The target was uS8, a protein of the small ribosomal subunit, from Syntrophotalea carbinolica. Its site spanned helix, strand and loop segments, and combined nonpolar side chains and glycines with several acidic and basic residues.

Target sequence: MAMTDPIADMLTRIRNAGLAKHQKCDMPASNVKLAIVNVLKELGYIKNFKQISDDKQGILRIYLKFDNENKHIIHAIDRVSTPGCRVYVGKDEIPVVKNGLGNAILSTSKGVMHDAAAREAQLGGEVLCSVW

The starting design was a helical minibinder of 93 residues: DPLYEEAEGYIKEVEAILAKPLSEDKEEIEERLELAARGRKVFFRYSARVRRMRESGDKNYEDYLDKLHEFLKKLLKLNDETAEMEKALRRNQ

The two are predicted to dock like this:
């Protein structure tokens, strides 16, 4: 199941690494994973990320972020649109995550961006995941 | 910066509420719900400011982003405690 949805696999790896208090986690890189992770960095949910060259598609390394009580900054991160059930929204249907405290990450015609950026640009798209 | 001061003032207000013991008092629950609703509006405006600071390369961006996550932590705790108070009230009805 996770092998048929690489985005869901990435989110699960982030969640598990955060629960285990690991400083970083690795996974095979892809353009969509890099785009999502860049948005997570922008929102302050991760410390940083980088792509490490190998003989294949490269390795995405994500540096996790913890608060002063050593709890993962990400409280929840969930897959929304899946290969078996895609979720598309118009510019006026962008979901509100955790009563406005969280963010949705969308794939739009102008790229992968968070919900506030999509609303400002007046763009809808596919709702990839939510984070809070 | 007035918005930063508003965020700090709100955080202090929530901290004062969180220092109180949990209760089943309906008026205290409603006070917390109204505080949370106001906080969501402030949070929205503050997070929009942080995004623009990133886009402009503002040197204070990371400090504001850290405050944003402190703000989020306080709101989540307020919501969690309020939910526990609501559950306790329903059990006693």
């Amino acid at each position: 199941m996770a092998m048929t949805d690489p985005i869901a696999d990435m989110l699960t790896r982030i969640r598990n690494a955060g629960l285990a208090k690991h400083q970083k986690c690795d996974m095979p890189a892809s353009n969509v994973k890099l785009a999502i992770v860049n948005v997570l960095k922008e929102l302050g949910y991760i410390k940083n990320f980088k792509q490490i060259s190998d003989d294949k598609q490269g390795i995405l390394r994500i540096y996790l972020k913890f608060d002063n009580e050593n709890k993962h900054i990400i409280h929840a991160i969930d897959r929304v649109s899946t290969p078996g059930c895609r979720v598309y929204v118009g510019k006026d249907e962008i979901p509100v995550v955790k009563n406005g405290l969280g963010n949705a990450i969308l794939s739009t015609s102008k790229g992968v961006m968070h919900d506030a950026a999509a609303r400002e640009a007046q763009l809808g798209g596919e709702v990839l995941c939510s984070v809070w | 910066d007035p918005l930063y001061e508003e965020a700090e003032g709100y955080i202090k207000e929530v901290e004062a509420i969180l220092a109180k013991p949990l209760s089943e008092d309906k008026e205290e629950i409603e006070e917390r719900l109204e505080l949370a609703a106001r906080g969501r509006k402030v949070f929205f405006r503050y997070s929009a400011r942080v995004r623009r600071m990133r886009e402009s390369g503002d040197k204070n961006y990371e400090d504001y982003l850290d405050k944003l996550h402190e703000f989020l932590k306080k709101l989540l705790k307020l919501n969690d405690e309020t939910a526990e108070m609501e559950k306790a009230l329903r059990r006693n009805q």

All structures were predicted, and every statement about binding rests on computed assessments of their interfaces, not on measurement.

The binder's second helix faced target residues E42, L101, H114 and E120. Its third helix lay along target residues E42 to Y45 and the loop from K65 to I73, and reached H75, K98, L101 and W132. Each mutant was made from, and compared with, the working design, meaning the best sequence up to that point.

The mutation L65->H made the binder far less likely to bind, by the model. The leucine, in the third helix, had rested against target L43 and G44, and the mutant could not be placed reliably on the target. A polar ring was probably a poor substitute for an aliphatic side chain on this nonpolar patch.

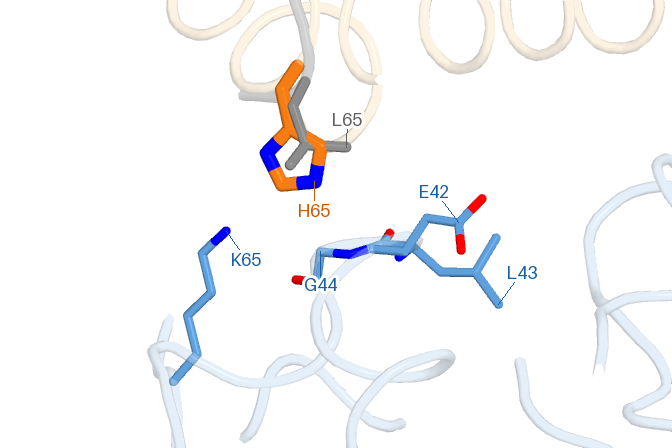
Binder L65->H overlaid on the earlier pose near target L43 and G44, with the old side chain in gray, the new one in orange and target residues in blue. Dashes in these pictures mark polar contacts in a single prediction; the discussion ignores those that don't recur across predictions.

Together, R51->V and R52->K in the second helix sharply lowered the predicted likelihood of binding. Both arginines had formed salt bridges with target E120, and R51 had also touched target H114. No dependable complex emerged. Valine cannot pair with a carboxylate and lysine does so with a different geometry, so either change could have contributed.

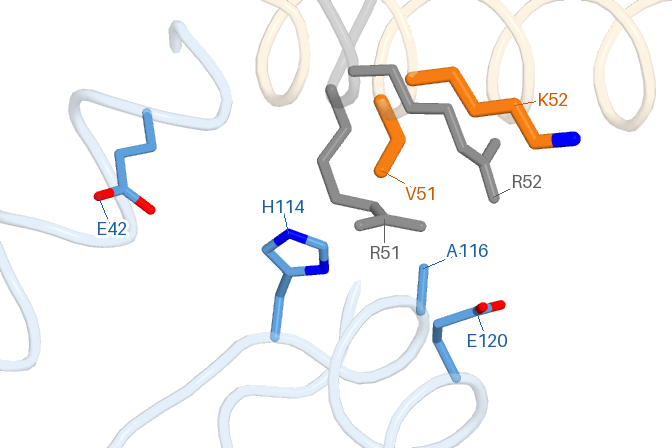
Binder R51->V and R52->K with target H114, A116 and E120.

The mutant carrying R52->E and H69->R was less likely to bind, by the model, and its placement was uncertain. Glutamate put a negative charge where arginine had paired with target E120. In the third helix, H69 had hydrogen-bonded to the backbone of target L43 and G44 while fitting against G44, Y45 and I73, a niche that may not suit the longer arginine. The two effects were not separated.

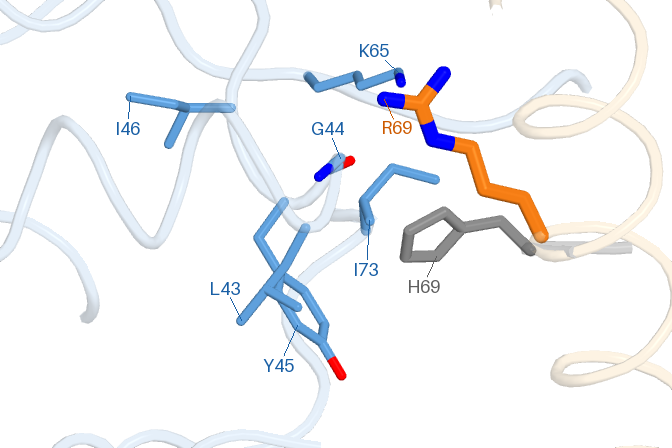
Binder H69->R overlaid on the earlier pose, with target L43, G44, Y45 and I73.

With R52->N and L65->R, predicted binding became much less likely. The pair removed a positive partner of target E120 and put a charge where leucine had covered target L43 and G44. No reliable arrangement was found. The result agreed with a nonpolar preference at binder position 65, though it did not isolate one.

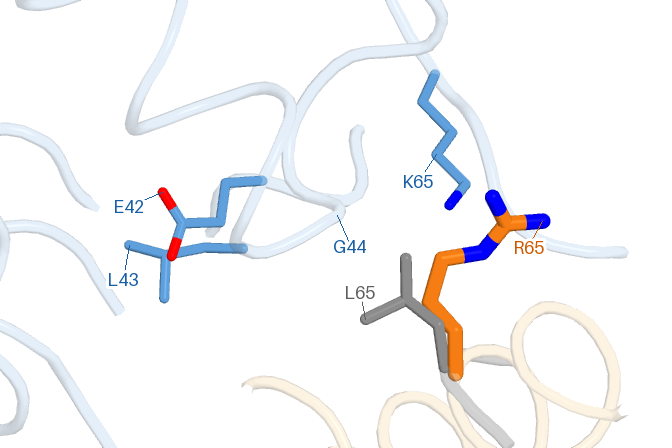
Binder L65->R superimposed on the earlier pose beside target L43 and G44.

L75->V, in the third helix, left the design far less likely to bind in the model. The leucine had contacted target L101, and the mutant had no well-defined binding mode. Valine is shorter and, being beta-branched, less favorable in helices, so lost reach or a less stable helix might explain the cost.

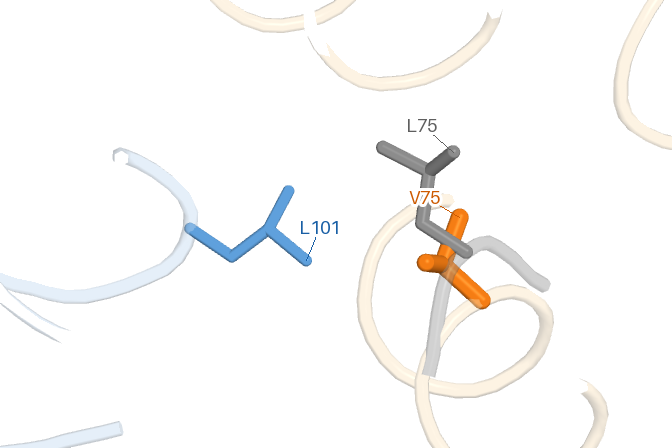
Binder L75->V next to target L101.

F44->L combined with K73->R made the design far more likely to bind, by the model. In the second helix, F44 had made no consistent target contact, whereas leucine settled against target G100, and binder R40 gained a hydrogen bond to the backbone of target N99. In the third helix, R73 kept the salt bridge to target D67, lost the links to N68 and E69, and lay against the like-charged target K71. The smaller leucine may have let its helix seat better, although neither mutation was tested alone. This mutant became the working design.

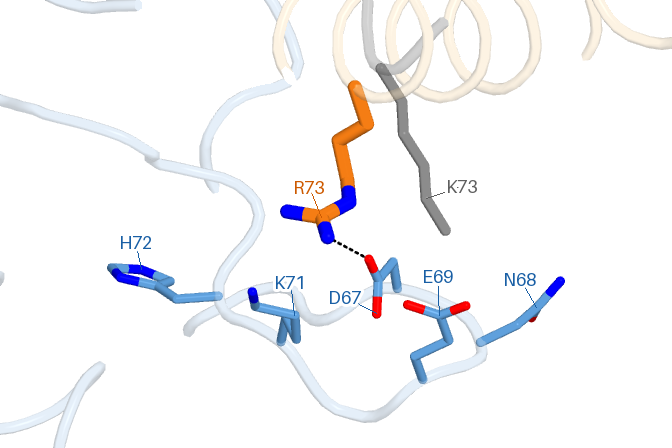
Binder K73->R with target D67, N68, E69 and K71.

R73->K together with L89->R raised the modelled likelihood of binding, and both were carried forward. The restored lysine formed salt bridges with target D67 and E69 and a hydrogen bond with N68, without the close approach to target K71. Binder position 89, late in the third helix, had no persistent target contact before or after. Lysine appeared to suit this acidic loop, which pointed to F44->L as the source of the preceding gain, but a contribution from R89 could not be excluded.

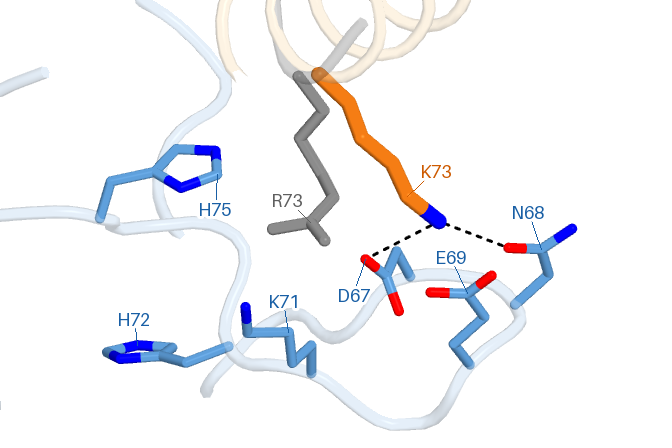
Binder R73->K facing target D67, N68, E69 and K71.

The model rated the L44->Y and R51->F mutant much less likely to bind. Tyrosine did not keep the contact with target G100, and the bond from binder R40 to target N99 disappeared. R51 had lain against target A116 and paired with E120, whereas phenylalanine touched only H114. Binder E55 no longer sat near the like-charged target E120, but any relief was apparently outweighed.

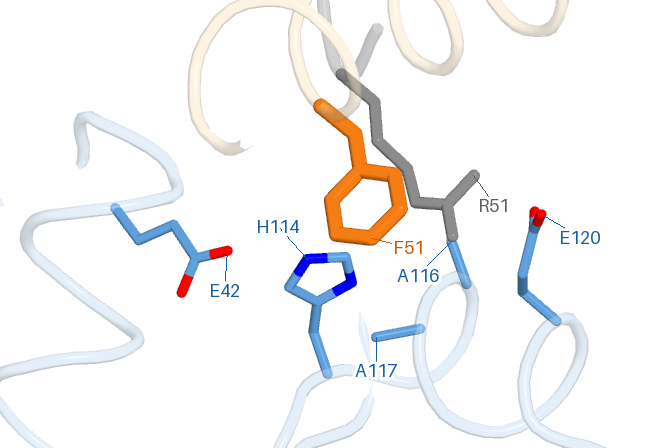
Binder R51->F among target H114, A116 and E120.

On its own, R51->G caused a large fall in the predicted chance of binding. Glycine kept neither contact, with target A116 or E120. The salt bridge from binder R52 to target E120 and the hydrogen bond from binder K73 to target N68 also vanished. A long side chain here probably helped position the wider interface, and glycine may also have loosened the helix.

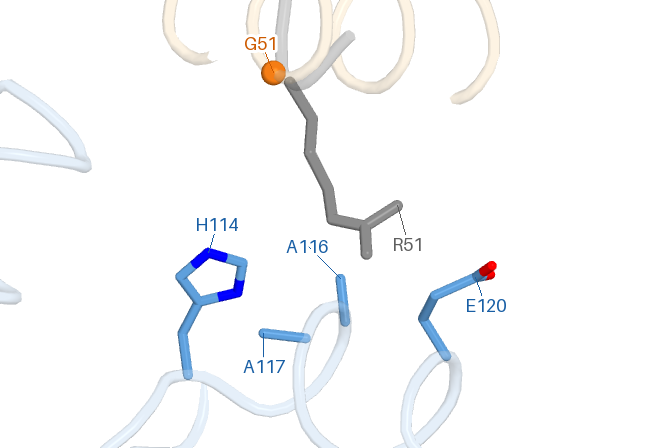
Binder R51->G with target H114, A116, A117 and E120.

After L44->A, the design was about as likely to bind as before, by the model, and leucine was retained. Alanine gave up the contact with target G100, and binder R40 lost its bond to target N99. Neither interaction therefore seemed essential, and avoiding a bulky aromatic ring at binder position 44 may have mattered more.

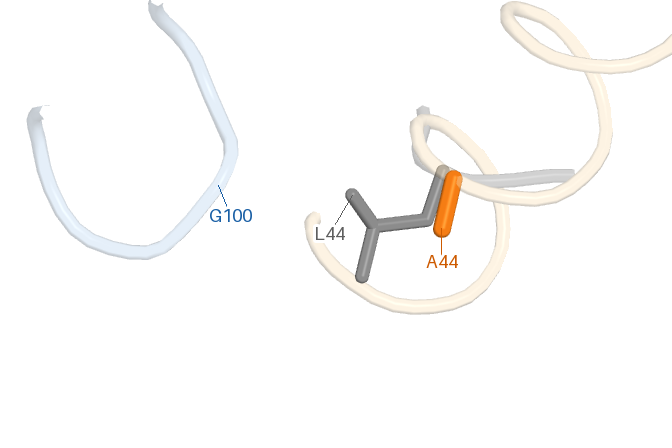
Binder L44->A beside target G100.

Pairing R54->G with H69->D made binding far less likely in the prediction. R54, in the second helix, had formed a salt bridge with target E42, and H69 had bonded to the backbone of target L43 and G44. The mutant took up no trustworthy position. Aspartate can reproduce neither the ring packing nor the hydrogen-bond donation of histidine, though the flexible glycine may have shared the blame.

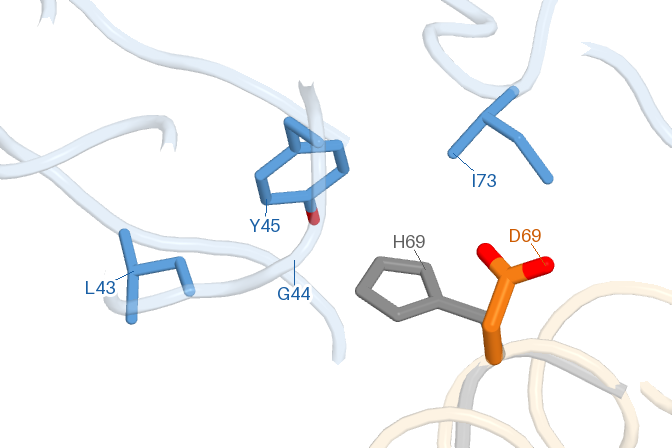
Binder H69->D overlaid on the earlier pose, with target L43, G44, Y45 and I73.

R51->K with R54->P left the computed likelihood of binding essentially unchanged, and the pair was not adopted. Lysine lacked the salt bridge to target E120 but lay against H114 and A116 and hydrogen-bonded to N103. Proline lost the contact with target E42. Elsewhere, binder L72 reached target H75, and binder E55 was no longer close to target E120. Gains may have offset losses, even with a residue that usually disturbs helices.

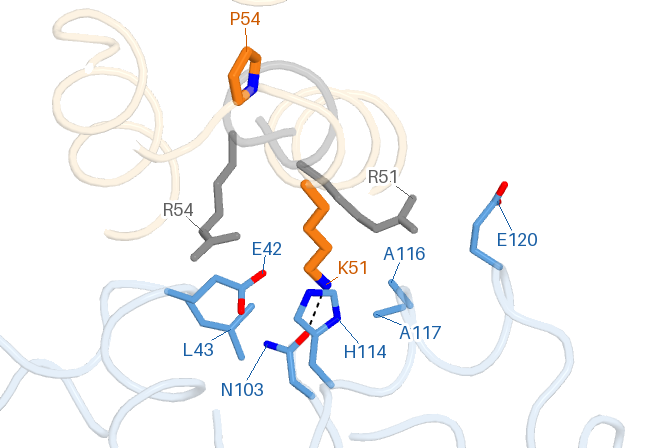
Binder R51->K and R54->P with target E42, N103, H114, A116 and E120.

The F43->M and K77->R mutant was far less likely to bind, according to the model, and gave no convincing complex. F43, in the second helix, had pressed against target L101, whereas K77, in the third, had no regular target partner. Exchanging a rigid ring for a flexible chain was the more plausible cause, though it was not tested separately.

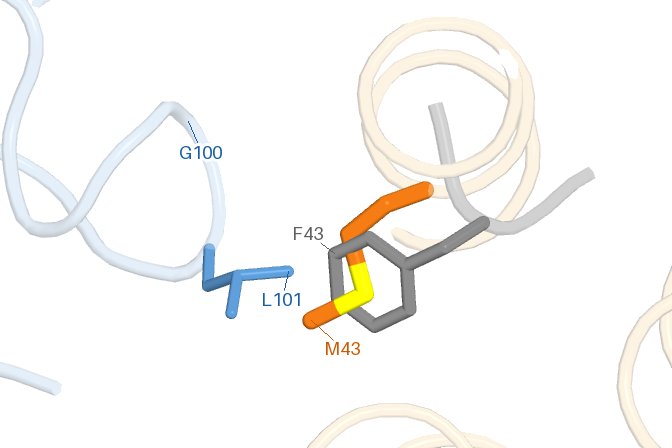
Binder F43->M near target G100 and L101.

Introducing F43->I and K73->Q also greatly reduced the predicted likelihood of binding, leaving the binder's orientation unresolved. Isoleucine offered target L101 a smaller, differently shaped surface, and neutral glutamine could not form the salt bridges to target D67 and E69. Either loss might have been enough.

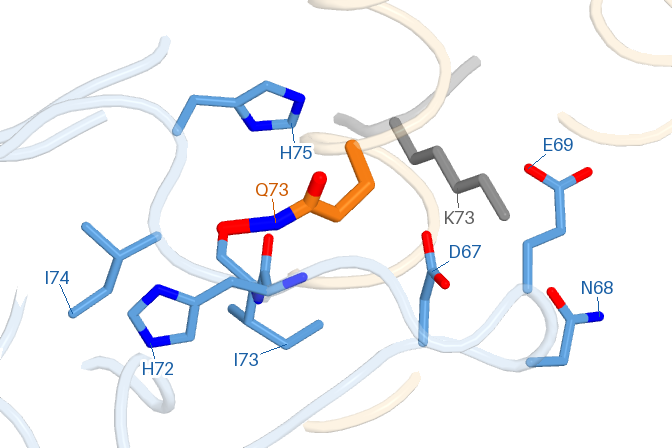
Binder K73->Q with target D67, N68 and E69.

R54->N plus E62->A gave a mutant less likely to bind, by the model. Asparagine replaced the packing and salt bridge at target E42 with a hydrogen bond, while alanine, in the third helix, removed a salt bridge to target K41. A weaker hold on these neighboring target residues could account for the decline, with the share of each unknown.

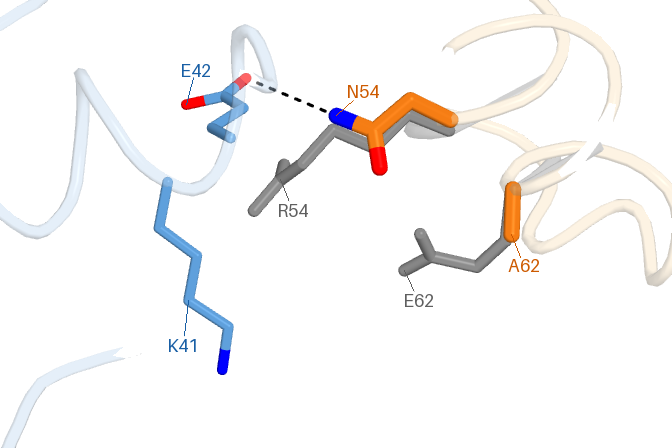
Binder R54->N and E62->A opposite target K41 and E42.

The single mutation R54->H made predicted binding more likely and entered the working design. Histidine stayed against target E42 but formed no salt bridge, so that charge pair was evidently dispensable. A compact ring may have fitted better, but the contacts alone did not explain the gain.

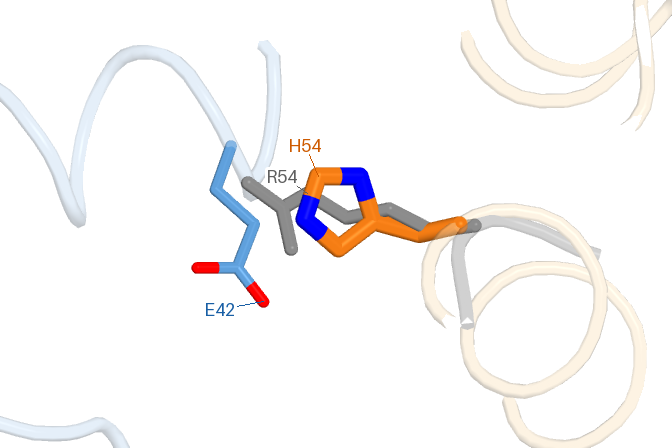
Binder R54->H beside target E42.

With R40->H and H54->R, both in the second helix, the design was less likely to bind in the model. H40 kept the hydrogen bond to the backbone of target N99 and shifted its packing from N99 to L101, while R54 regained the salt bridge with target E42. Undoing the preceding improvement could have sufficed, so the effect of H40 remained unclear.

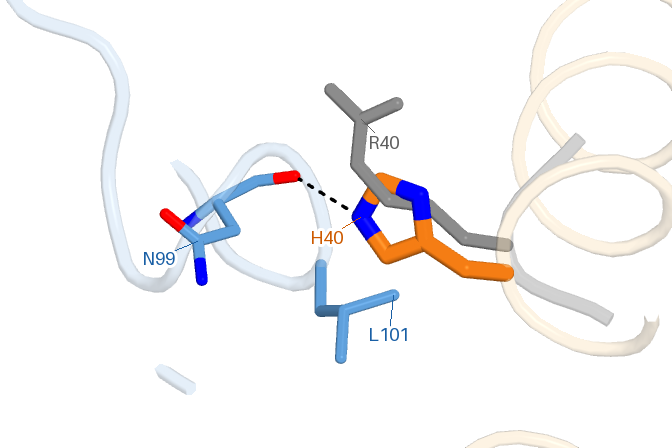
Binder R40->H with target N99 and L101.

Y46->F alongside H69->D lowered the modelled chance of binding steeply, and no secure placement was obtained. Y46, in the second helix, had made no lasting target contact. H69 had bonded to the backbone of target L43 and nestled against G44, Y45 and I73. Every mutant lacking this histidine fared worse, which suggested that it mattered, although each carried a second mutation.

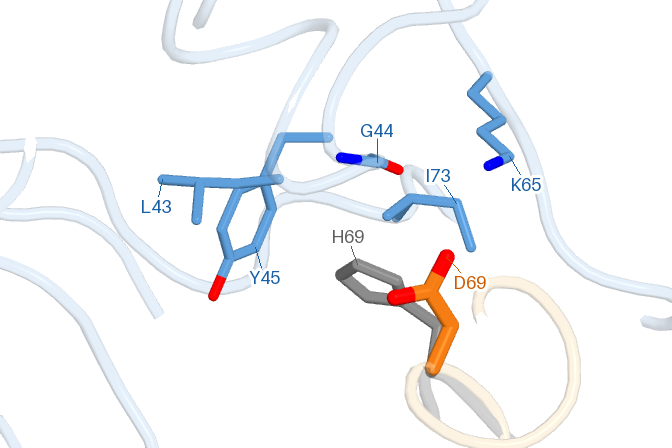
Binder H69->D superimposed on the earlier pose among target L43, G44, Y45 and I73.

The best design overall was the mutant obtained with R54->H: DPLYEEAEGYIKEVEAILAKPLSEDKEEIEERLELAARGRKVFLRYSARVRRMHESGDKNYEDYLDKLHEFLKKLLKLNDETAEMEKARRRNQ

It differed from the start by F44->L, R54->H and L89->R. By the model it was far more likely to bind than the starting design, and its interface was predicted with confidence.

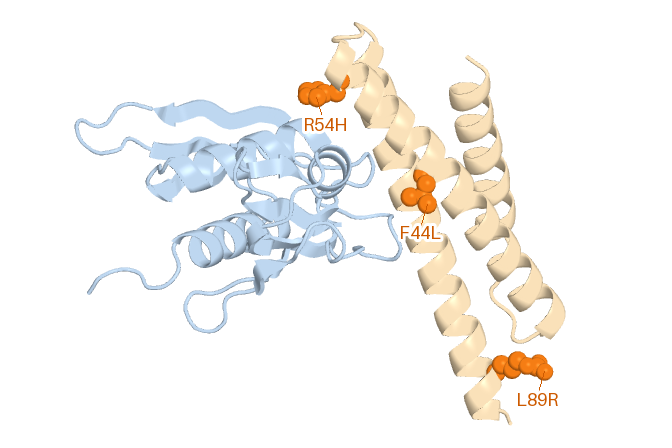
The whole final complex, with the target in pale blue, the binder in pale orange and side chains that differ from the start as orange spheres.

Overall, the predictions favored a binder with well-fitted nonpolar side chains: F43, L72 and L75 around target L101, and L65 on target L43 and G44. Single mutations supported leucine at binder positions 65 and 75, whereas the evidence for F43 came from paired changes. Binder L72 was never varied, nor were L76 against target H75, K98 and W132, Y61 at the backbone of target E42, or D66 opposite target K65.

Among polar contacts, the predictions favored binder H69 against the target backbone near L43, lysine at binder position 73 facing target D67 to E69, and a long, positive side chain at binder position 51 near target A116 and E120. Histidine was preferred to arginine at binder position 54, beside target E42, and leucine or alanine served at position 44, near target G100. The changes to avoid, judging partly from double mutants, were aromatic rings at binder position 44, glycine or hydrophobic residues at 51, polar residues at 65, valine at 75, and replacement of F43 or H69.